Biochemist: The target is an FxLYD domain-containing protein from Niallia: MWNSVTNDTSVATVATNTPKTSKGTLVLEDTNCKSDGEYTYMTGFVKNIDDYSHSFIELKGVLKDSQGNVLNTETTYAVGSEQLQPNERKDYEIMMQTVEGSSDCSYSISNFD

The starting antibody Fv, with each chain numbered sequentially, is: VH: EVQLEQSGAELMKPGASVKISCKATGYIFTYYNLEWIKQRPGHSLEWIGEIDPDDGDEYYNEKVKGKVTFTADASSNTAYMQLSSLTSEDSAVYYCARGSASGRYWGQGTTLTVSS VL: DIELTQSPATLSVTPGDSVSLSCRASQSIRKYLHWYQQKSHESPRLLIKYTNYLSSGIPSRFSGSGSGTDFTLSINSVETEDFGVYFCQQGRQGAKTFGGGTKLDIK

In silico complex, binder last:
Amino acid sequence: MWNSVTNDTSVATVATNTPKTSKGTLVLEDTNCKSDGEYTYMTGFVKNIDDYSHSFIELKGVLKDSQGNVLNTETTYAVGSEQLQPNERKDYEIMMQTVEGSSDCSYSISNFD
Amino acid sequence: EVQLEQSGAELMKPGASVKISCKATGYIFTYYNLEWIKQRPGHSLEWIGEIDPDDGDEYYNEKVKGKVTFTADASSNTAYMQLSSLTSEDSAVYYCARGSASGRYWGQGTTLTVSS
Amino acid sequence: DIELTQSPATLSVTPGDSVSLSCRASQSIRKYLHWYQQKSHESPRLLIKYTNYLSSGIPSRFSGSGSGTDFTLSINSVETEDFGVYFCQQGRQGAKTFGGGTKLDIK
């Protein structure tokens, strides 16, 4: 969180962040969505709160307009063939080209082993 | 064991609507997105879209927007795909499948024939 | 949409031959490329995910390589059970797409 938490209008224009924070026993932490004008970045950590390790943890990032219409999607693997052990967490970044008219970041864990 | 069991073959007339079901067993239904795939005879596989059964979020191939509607019923562990305004181009085998990274579980396929 | 172009369209081989099947993407899909096998009257079967990771139960004679736009499925010492159609599939961006397929005929 950077200086003077941007609760003003400028924060509202960066991105509306609406992640789905859990799927099964995997949870997203410290989620953030920012745009530099050319690319939109959805970042955070995935944490495994299960008693079993998981692999191939797939995240789906979605750019939506103000009416909720899907403008584009991007997939990222937070974890590939390596194992995310119980109580571990791994950072992730979903990088997508900014789409004209996008105002909302929506992203979630879409699949895992 | 993970299983995806689809509803039986359908013979439909042009202009009708049809609803194909996919019942999941052997895993927690809401943990994974469920995909739908079309295969016309002699053609490649075509991704129709997917649904997140946890919250009902739907993602469609733009080519099928307005033709296809997904739903999911977590209480019965069943996903549905409805096709409307059927034409001969909709004659195909339709598969449900579980997720890209875990996409080793496919339904047996549902054959749809649209004939006048 | 990201297009996937597979070549060759058909490949006829004798059991014991080694073969390579090509999949080329119209833009980078990083390593998010999967390979499926489909036999007559069956559902597709996942062979390889994430470019080079063998799916559970797939024989080690199958392997995958590549990144970005150029990907290869290799079958070392083809067996008679390997005949069928092979599809690549990308899941990186937008609508997921499949290649047109390569038919492997066993002589």
């Amino acid at each position: 969180m950077w200086n003077s938490v941007t609760n003003d209008t400028s924060v509202a224009t960066v991105a509306t962040n609406t992640p789905k924070t859990s799927k099964g026993t995997l949870v997203l932490e410290d989620t953030n969505c920012k745009s530099d004008g050319e690319y939109t970045y959805m970042t955070g950590f995935v944490k495994n709160i299960d008693d079993y390790s998981h692999s191939f943890i797939e995240l789906k990032g979605v750019l939506k307009d103000s009416q909720g219409n899907v403008l584009n999607t991007e997939t990222t693997y937070a974890v590939g063939s390596e194992q995310l052990q119980p109580n571990e967490r791994k950072d992730y970044e979903i990088m997508m080209q900014t789409v004209e008219g996008s105002s909302d970041c929506s992203y979630s864990i879409s699949n895992f082993d | 064991e993970v299983q995806l069991e689809q509803s039986g073959a359908e013979l439909m007339k042009p202009g009708a609507s049809v609803k194909i079901s996919c019942k999941a067993t052997g895993y927690i239904f809401t943990y994974y997105n469920l995909e739908w795939i079309k295969q016309r005879p002699g053609h490649s596989l075509e991704w129709i879209g997917e649904i997140d059964p946890d919250d009902g979020d739907e993602y469609y191939n733009e080519k099928v927007k307005g033709k296809v509607t997904f739903t999911a019923d977590a209480s019965s562990n069943t996903a549905y795909m409805q096709l409307s305004s059927l034409t001969s181009e909709d004659s195909a085998v339709y598969y449900c499948a579980r997720g890209s990274a875990s996409g080793r579980y496919w339904g047996q396929g549902t054959t749809l024939t649209v004939s006048s | 949409d990201i297009e996937l172009t597979q070549s060759p369209a058909t490949l006829s081989v004798t059991p014991g031959d080694s073969v390579s099947l090509s999949c080329r993407a119209s833009q980078s899909i990083r390593k998010y490329l999967h390979w499926y096998q489909q036999k007559s009257h069956e559902s597709p079967r996942l062979l390889i995910k994430y470019t080079n990771y063998l799916s559970s139960g797939i024989p080690s004679r199958f392997s995958g390589s590549g990144s970005g736009t150029d990907f290869t499925l290799s079958i070392n010492s083809v067996e008679t059970e390997d005949f069928g159609v092979y599809f690549c599939q990308q899941g990186r961006q937008g609508a997921k797409t499949f290649g047109g397929g390569t038919k492997l005929d066993i002589k």

Every structure and binding effect discussed here is computed rather than measured.

The first candidate has VL Y32A and Q93S. Y32 rests against target T76 and Y77, and Q93 hydrogen-bonds to target E74. How does it fare?

Structural biologist: It is inferior by the score, so the starting design remains our template. Alanine makes no stable contact, and serine only grazes target N72 to E74. Shortening both side chains probably costs packing and hydrogen bonding.

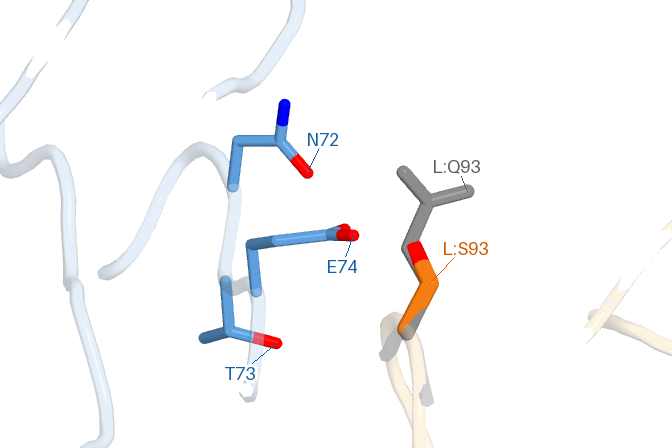
VL Q93S near target N72, T73 and E74, with the old side chain gray, the new one orange and the target blue. Throughout, dashed lines are the polar contacts of just the one model drawn; the discussion ignores those that don't recur across predictions.

Biochemist: What about VH G99L and S100K with VL G91H? The VH pair brushes target N111, and G91's backbone hydrogen-bonds to target T75.

Structural biologist: Predicted binding is essentially unchanged, and the template stays. L99 meets target N111 and H91 adds a hydrogen bond to target Y77, but VL K96 now sits near target K60. That repulsion may offset the gains.

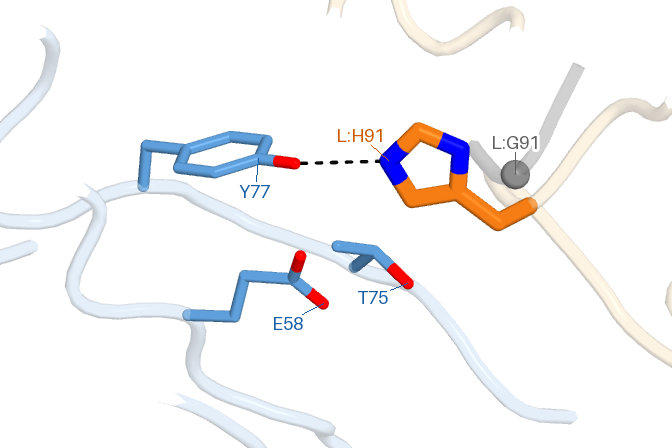
VL G91H with target E58, T75 and Y77.

Biochemist: Next are VH T30Y, Y32I and D55I. T30 grazes target K23, Y32 lies against target F112, and D55 forms a salt bridge with target K20.

Structural biologist: The combination is computed to be unfavorable. Y30 finds no partner, I32 contacts target N111 instead, and both VH 55 and VH D52 lose their bridges to K20. Weaker charge pairing and lost aromatic packing are plausible causes.

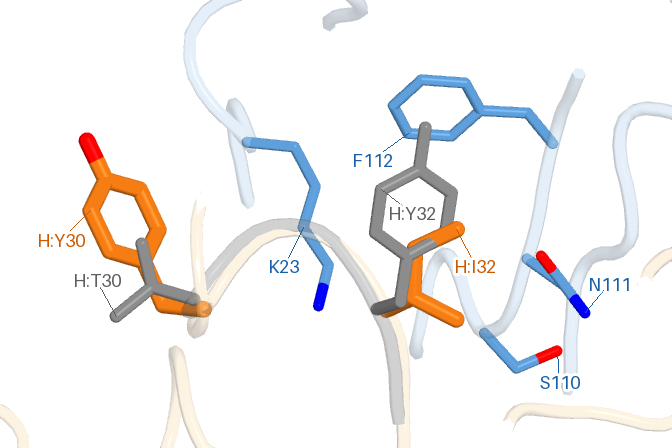
VH Y32I and T30Y with target K23, S110, N111 and F112.

Biochemist: And VH D52W with G99K? D52 bridges target K20 and K23, while G99 just reaches target N111.

Structural biologist: This candidate is much less likely to bind, by the model. No reliable arrangement emerges, so its contacts are unknown. Removing an acid and adding a lysine presumably suits this lysine-rich surface poorly.

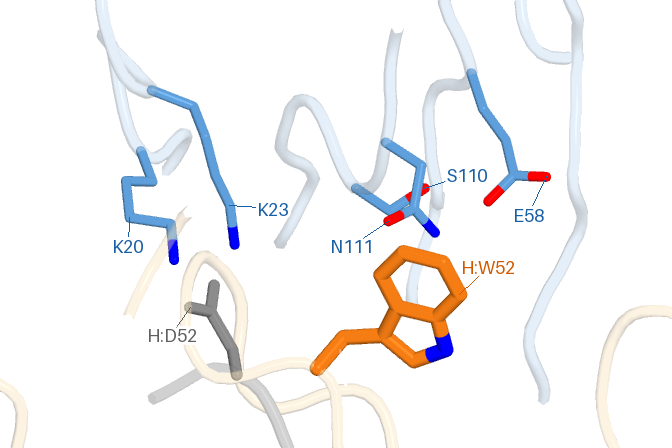
VH D52W, overlaid on the template's pose, with target K20, K23, E58, S110 and N111.

Biochemist: Take VH N33K, D52S and S100P. N33 hydrogen-bonds to target K23 and N111, D52 pairs with those two lysines, and S100 skims target E58 and N111.

Structural biologist: They are predicted to impair binding severely, again without a trustworthy pose. The missing acid is a shared suspect, though lysine could repel target K23 and proline could distort CDR-H3.

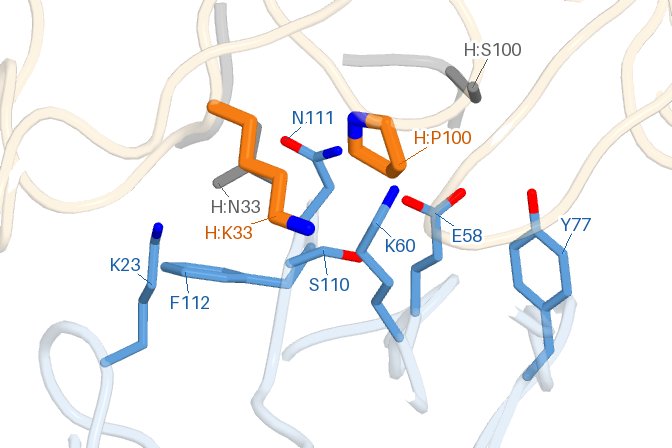
VH S100P and N33K, overlaid on the template's pose, with target residues including K23, K60 and N111.

Biochemist: How about VH D54S and VL Y53L? D54 has no consistent partner, and Y53 lies against target F56 and S81.

Structural biologist: The pair is predicted to destabilize the complex greatly. S54 stays unengaged, L53 keeps F56 but loses S81, and VL G94 loses a backbone bond to target T73. The flat ring may matter, but these modest changes don't fully explain the drop.

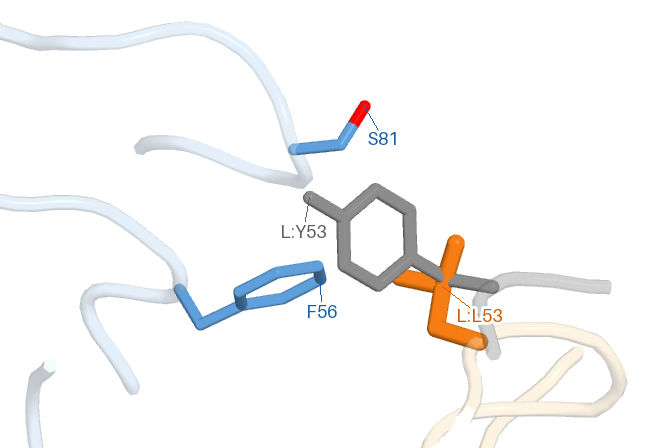
VL Y53L with target F56 and S81.

Biochemist: Now VH N33W, D54Q and S102W. N33 touches target K23, S110 and N111, D54 is free, and S102 brushes target N111 to D113.

Structural biologist: These are predicted to improve binding, and the candidate becomes the template. W102 nestles against target F56, Y77, N111 and F112, hydrogen-bonding to Y77 and, through its backbone, N111. W33 leans on target K20, Q54 grazes target S22 and K23, and VH R104 gains a bridge to target D113. The large rings probably bury more surface, though no substitution is isolated.

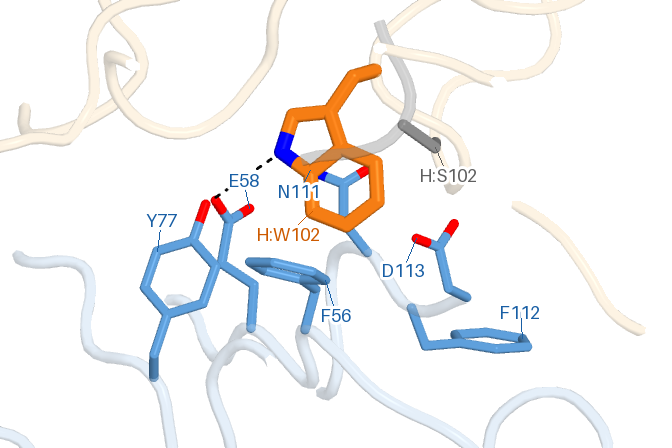
VH S102W with target F56, E58, Y77 and N111 to D113.

Biochemist: On that template, what do VH D52F and D55Y do? Both aspartates pair with target K20, and D52 also with target K23.

Structural biologist: The result is far inferior by the score. The binder shifts, leaving F52 against target S108 and Y55 just reaching target T13. Uncharged rings cannot replace the salt bridges, which probably help position CDR-H2.

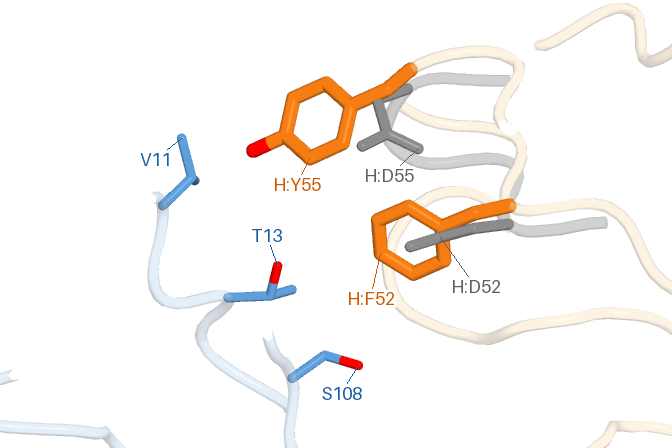
VH D52F and D55Y with target V11, T13 and S108, the old binder overlaid on the new pose.

Biochemist: Consider VH D57Q with VL Y53I and G91K. D57 bridges target K20, Y53 covers target F56 and S81, and G91's backbone bonds to target T75.

Structural biologist: The set is computed to be highly unfavorable, and its placement is uncertain. Losing an acid, losing a ring or crowding the backbone contact could each be responsible.

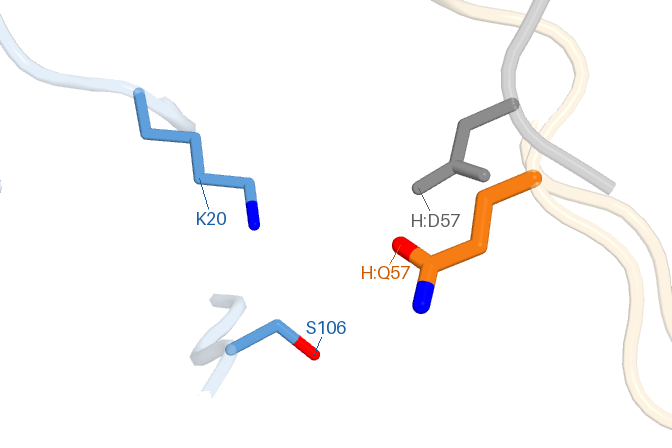
VH D57Q with target K20 and S106.

Biochemist: Then VH Q54D and W102R with VL G94L? Q54 skims target S22 and K23, W102 sits among the target's aromatics, and G94's backbone bonds to target T73.

Structural biologist: It is about as likely to bind, by the model, so we keep the template. R102 has no lasting contact and D54 only grazes K23, while L94 keeps the backbone bond and presses against target K60 and T73. Leucine may compensate for the lost tryptophan, or that ring may matter less than its contacts suggest.

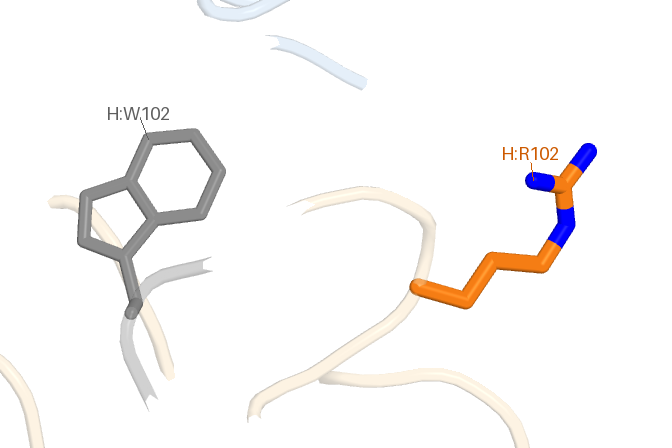
VH W102R, the old binder overlaid on the new pose, with no target residue close enough to draw.

Biochemist: What of VH Q54Y and G99E with VL K49Y? Q54 is beside target S22 and K23, and G99 brushes target S110 and N111. Framework K49 touches target F56 and bridges target D113.

Structural biologist: A large destabilization of the complex is predicted, with a shifted pose. E99 approaches target E58, Y49 keeps F56 but forfeits the bridge, and Y54 grazes target K20 and T21. Mismatched charge is a likely cause, so extra acid isn't welcome everywhere.

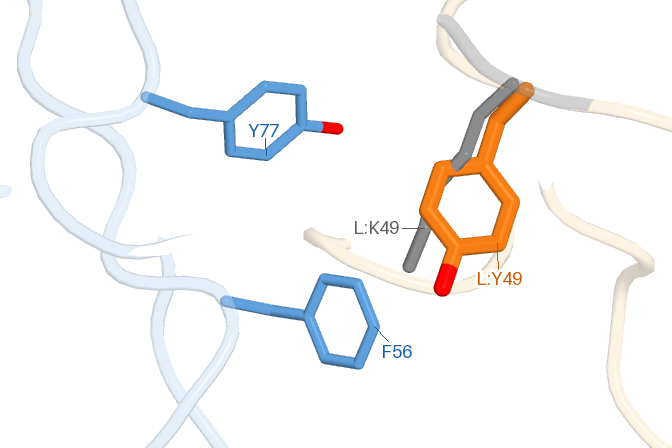
VL K49Y with target F56 and Y77, the old binder overlaid on the new pose.

Biochemist: And VL Y50W with Y53Q? Both tyrosines contact target F56, with Y50 also on target Y77 and Y53 on target S81.

Structural biologist: Binding is predicted to be badly impaired, and no dependable pose is found. Tryptophan may be too bulky, and glutamine lacks a ring. Every Y53 replacement so far has fared poorly, though always alongside other substitutions.

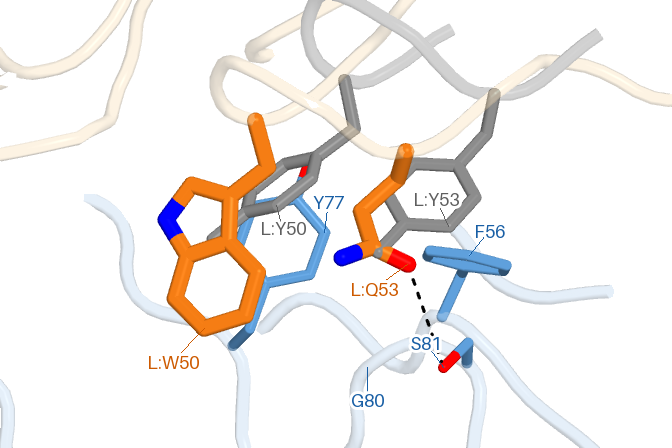
VL Y50W and Y53Q with target F56, Y77, G80 and S81.

Biochemist: Next come VH Y31Q and Q54I. Y31 lies over target G24, and Q54 lightly contacts target S22 and K23.

Structural biologist: That candidate is markedly inferior by the score. Q31 reaches target S22, T25 and F112, and I54 meets target K20. However, VH T30 and D52 lose their bonds to K23, which may outweigh the new contacts.

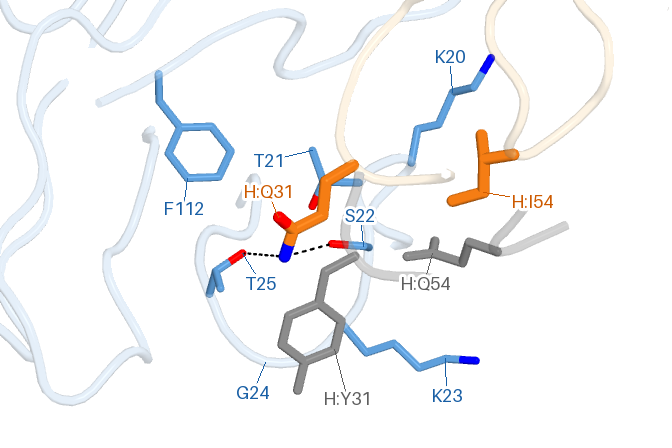
VH Y31Q and Q54I with target K20 to T25 and F112.

Biochemist: What happens with VH Y32W and D57W? Y32 rests on target F112, and D57 pairs with target K20.

Structural biologist: They are computed to be strongly unfavorable. W32 retains F112, but W57 trades the salt bridge for contact with target V62, and VH R104 lets go of target D113. Packing seems a poor replacement for charge at 57.

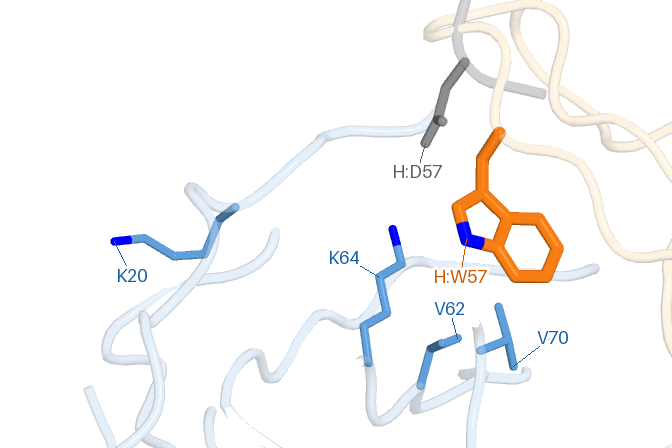
VH D57W with target K20, V62, K64 and V70.

Biochemist: How about VH A101S and VL K31D? A101's backbone bonds to target N111, while K31 has no regular partner.

Structural biologist: This one is more likely to bind, by the model, and becomes the template. S101 hydrogen-bonds to target E58, and D31 to target Y77. VH S100 and VL R30 and Y32 gain bonds to the target's backbone, although VH W102 loses its bond to Y77 and VH R104 its bridge. Small polar groups probably match this patch better.

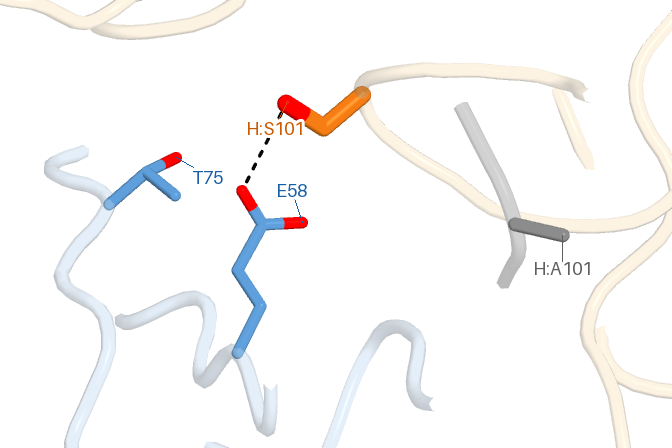
VH A101S with target E58 and T75, the old binder overlaid on the new pose.

Biochemist: And VH D57E with VL G94L? D57 bridges target K20, and G94's backbone bonds to target T73.

Structural biologist: The pair is predicted to stabilize the complex and is carried forward. E57 bridges both target K20 and K64, presumably through its longer reach. L94 again adds packing against target K60 and T73, while VL Q93 releases target E74. Either substitution could supply the gain.

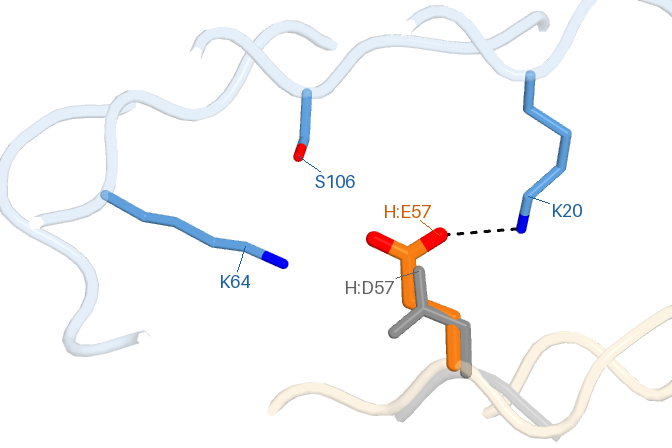
VH D57E with target K20, K64 and S106.

Biochemist: Which design is best overall?

Structural biologist: That one, with VH N33W, D54Q, D57E, A101S and S102W, plus VL K31D and G94L. It is far superior to the start by the score, and its interface is confidently predicted: VH: EVQLEQSGAELMKPGASVKISCKATGYIFTYYWLEWIKQRPGHSLEWIGEIDPQDGEEYYNEKVKGKVTFTADASSNTAYMQLSSLTSEDSAVYYCARGSSWGRYWGQGTTLTVSS VL: DIELTQSPATLSVTPGDSVSLSCRASQSIRDYLHWYQQKSHESPRLLIKYTNYLSSGIPSRFSGSGSGTDFTLSINSVETEDFGVYFCQQGRQLAKTFGGGTKLDIK

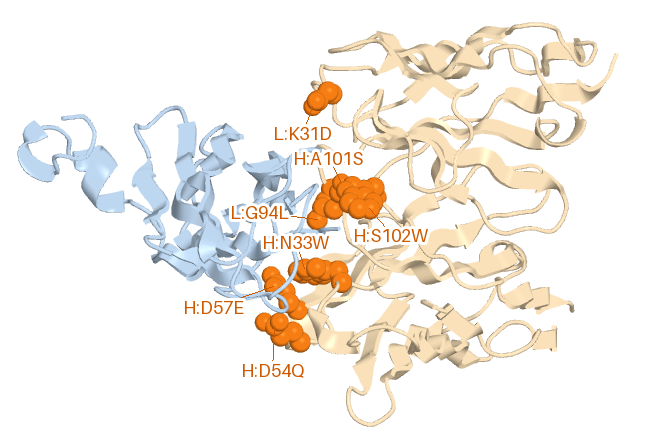
The final complex, with the target pale blue, the binder pale orange and substituted side chains as orange spheres.

Biochemist: So what does this target want from a binder?

Structural biologist: The predictions favor acids at VH 50, 52, 55 and 57, facing target K20, K23, K60 and K64. Bases suit other spots: VL R30 and R92 by target E74, and VL K49 by target D113.

They also favor tyrosines at VL 32, 50 and 53 around target F56 and Y77, and at VH 31 and 32 over target G24 and F112. VH W33 and W102 and VL L94 add packing. Small polar residues at VH 101 and VL 31 bond to target E58 and Y77, while the backbone of VL 91 to 94 holds target T73 and T75.

They disfavor neutralizing VH 52, 55 or 57, removing those tyrosine rings, or putting an acid near target E58. Since the substitutions came in groups, each single-position preference remains an inference.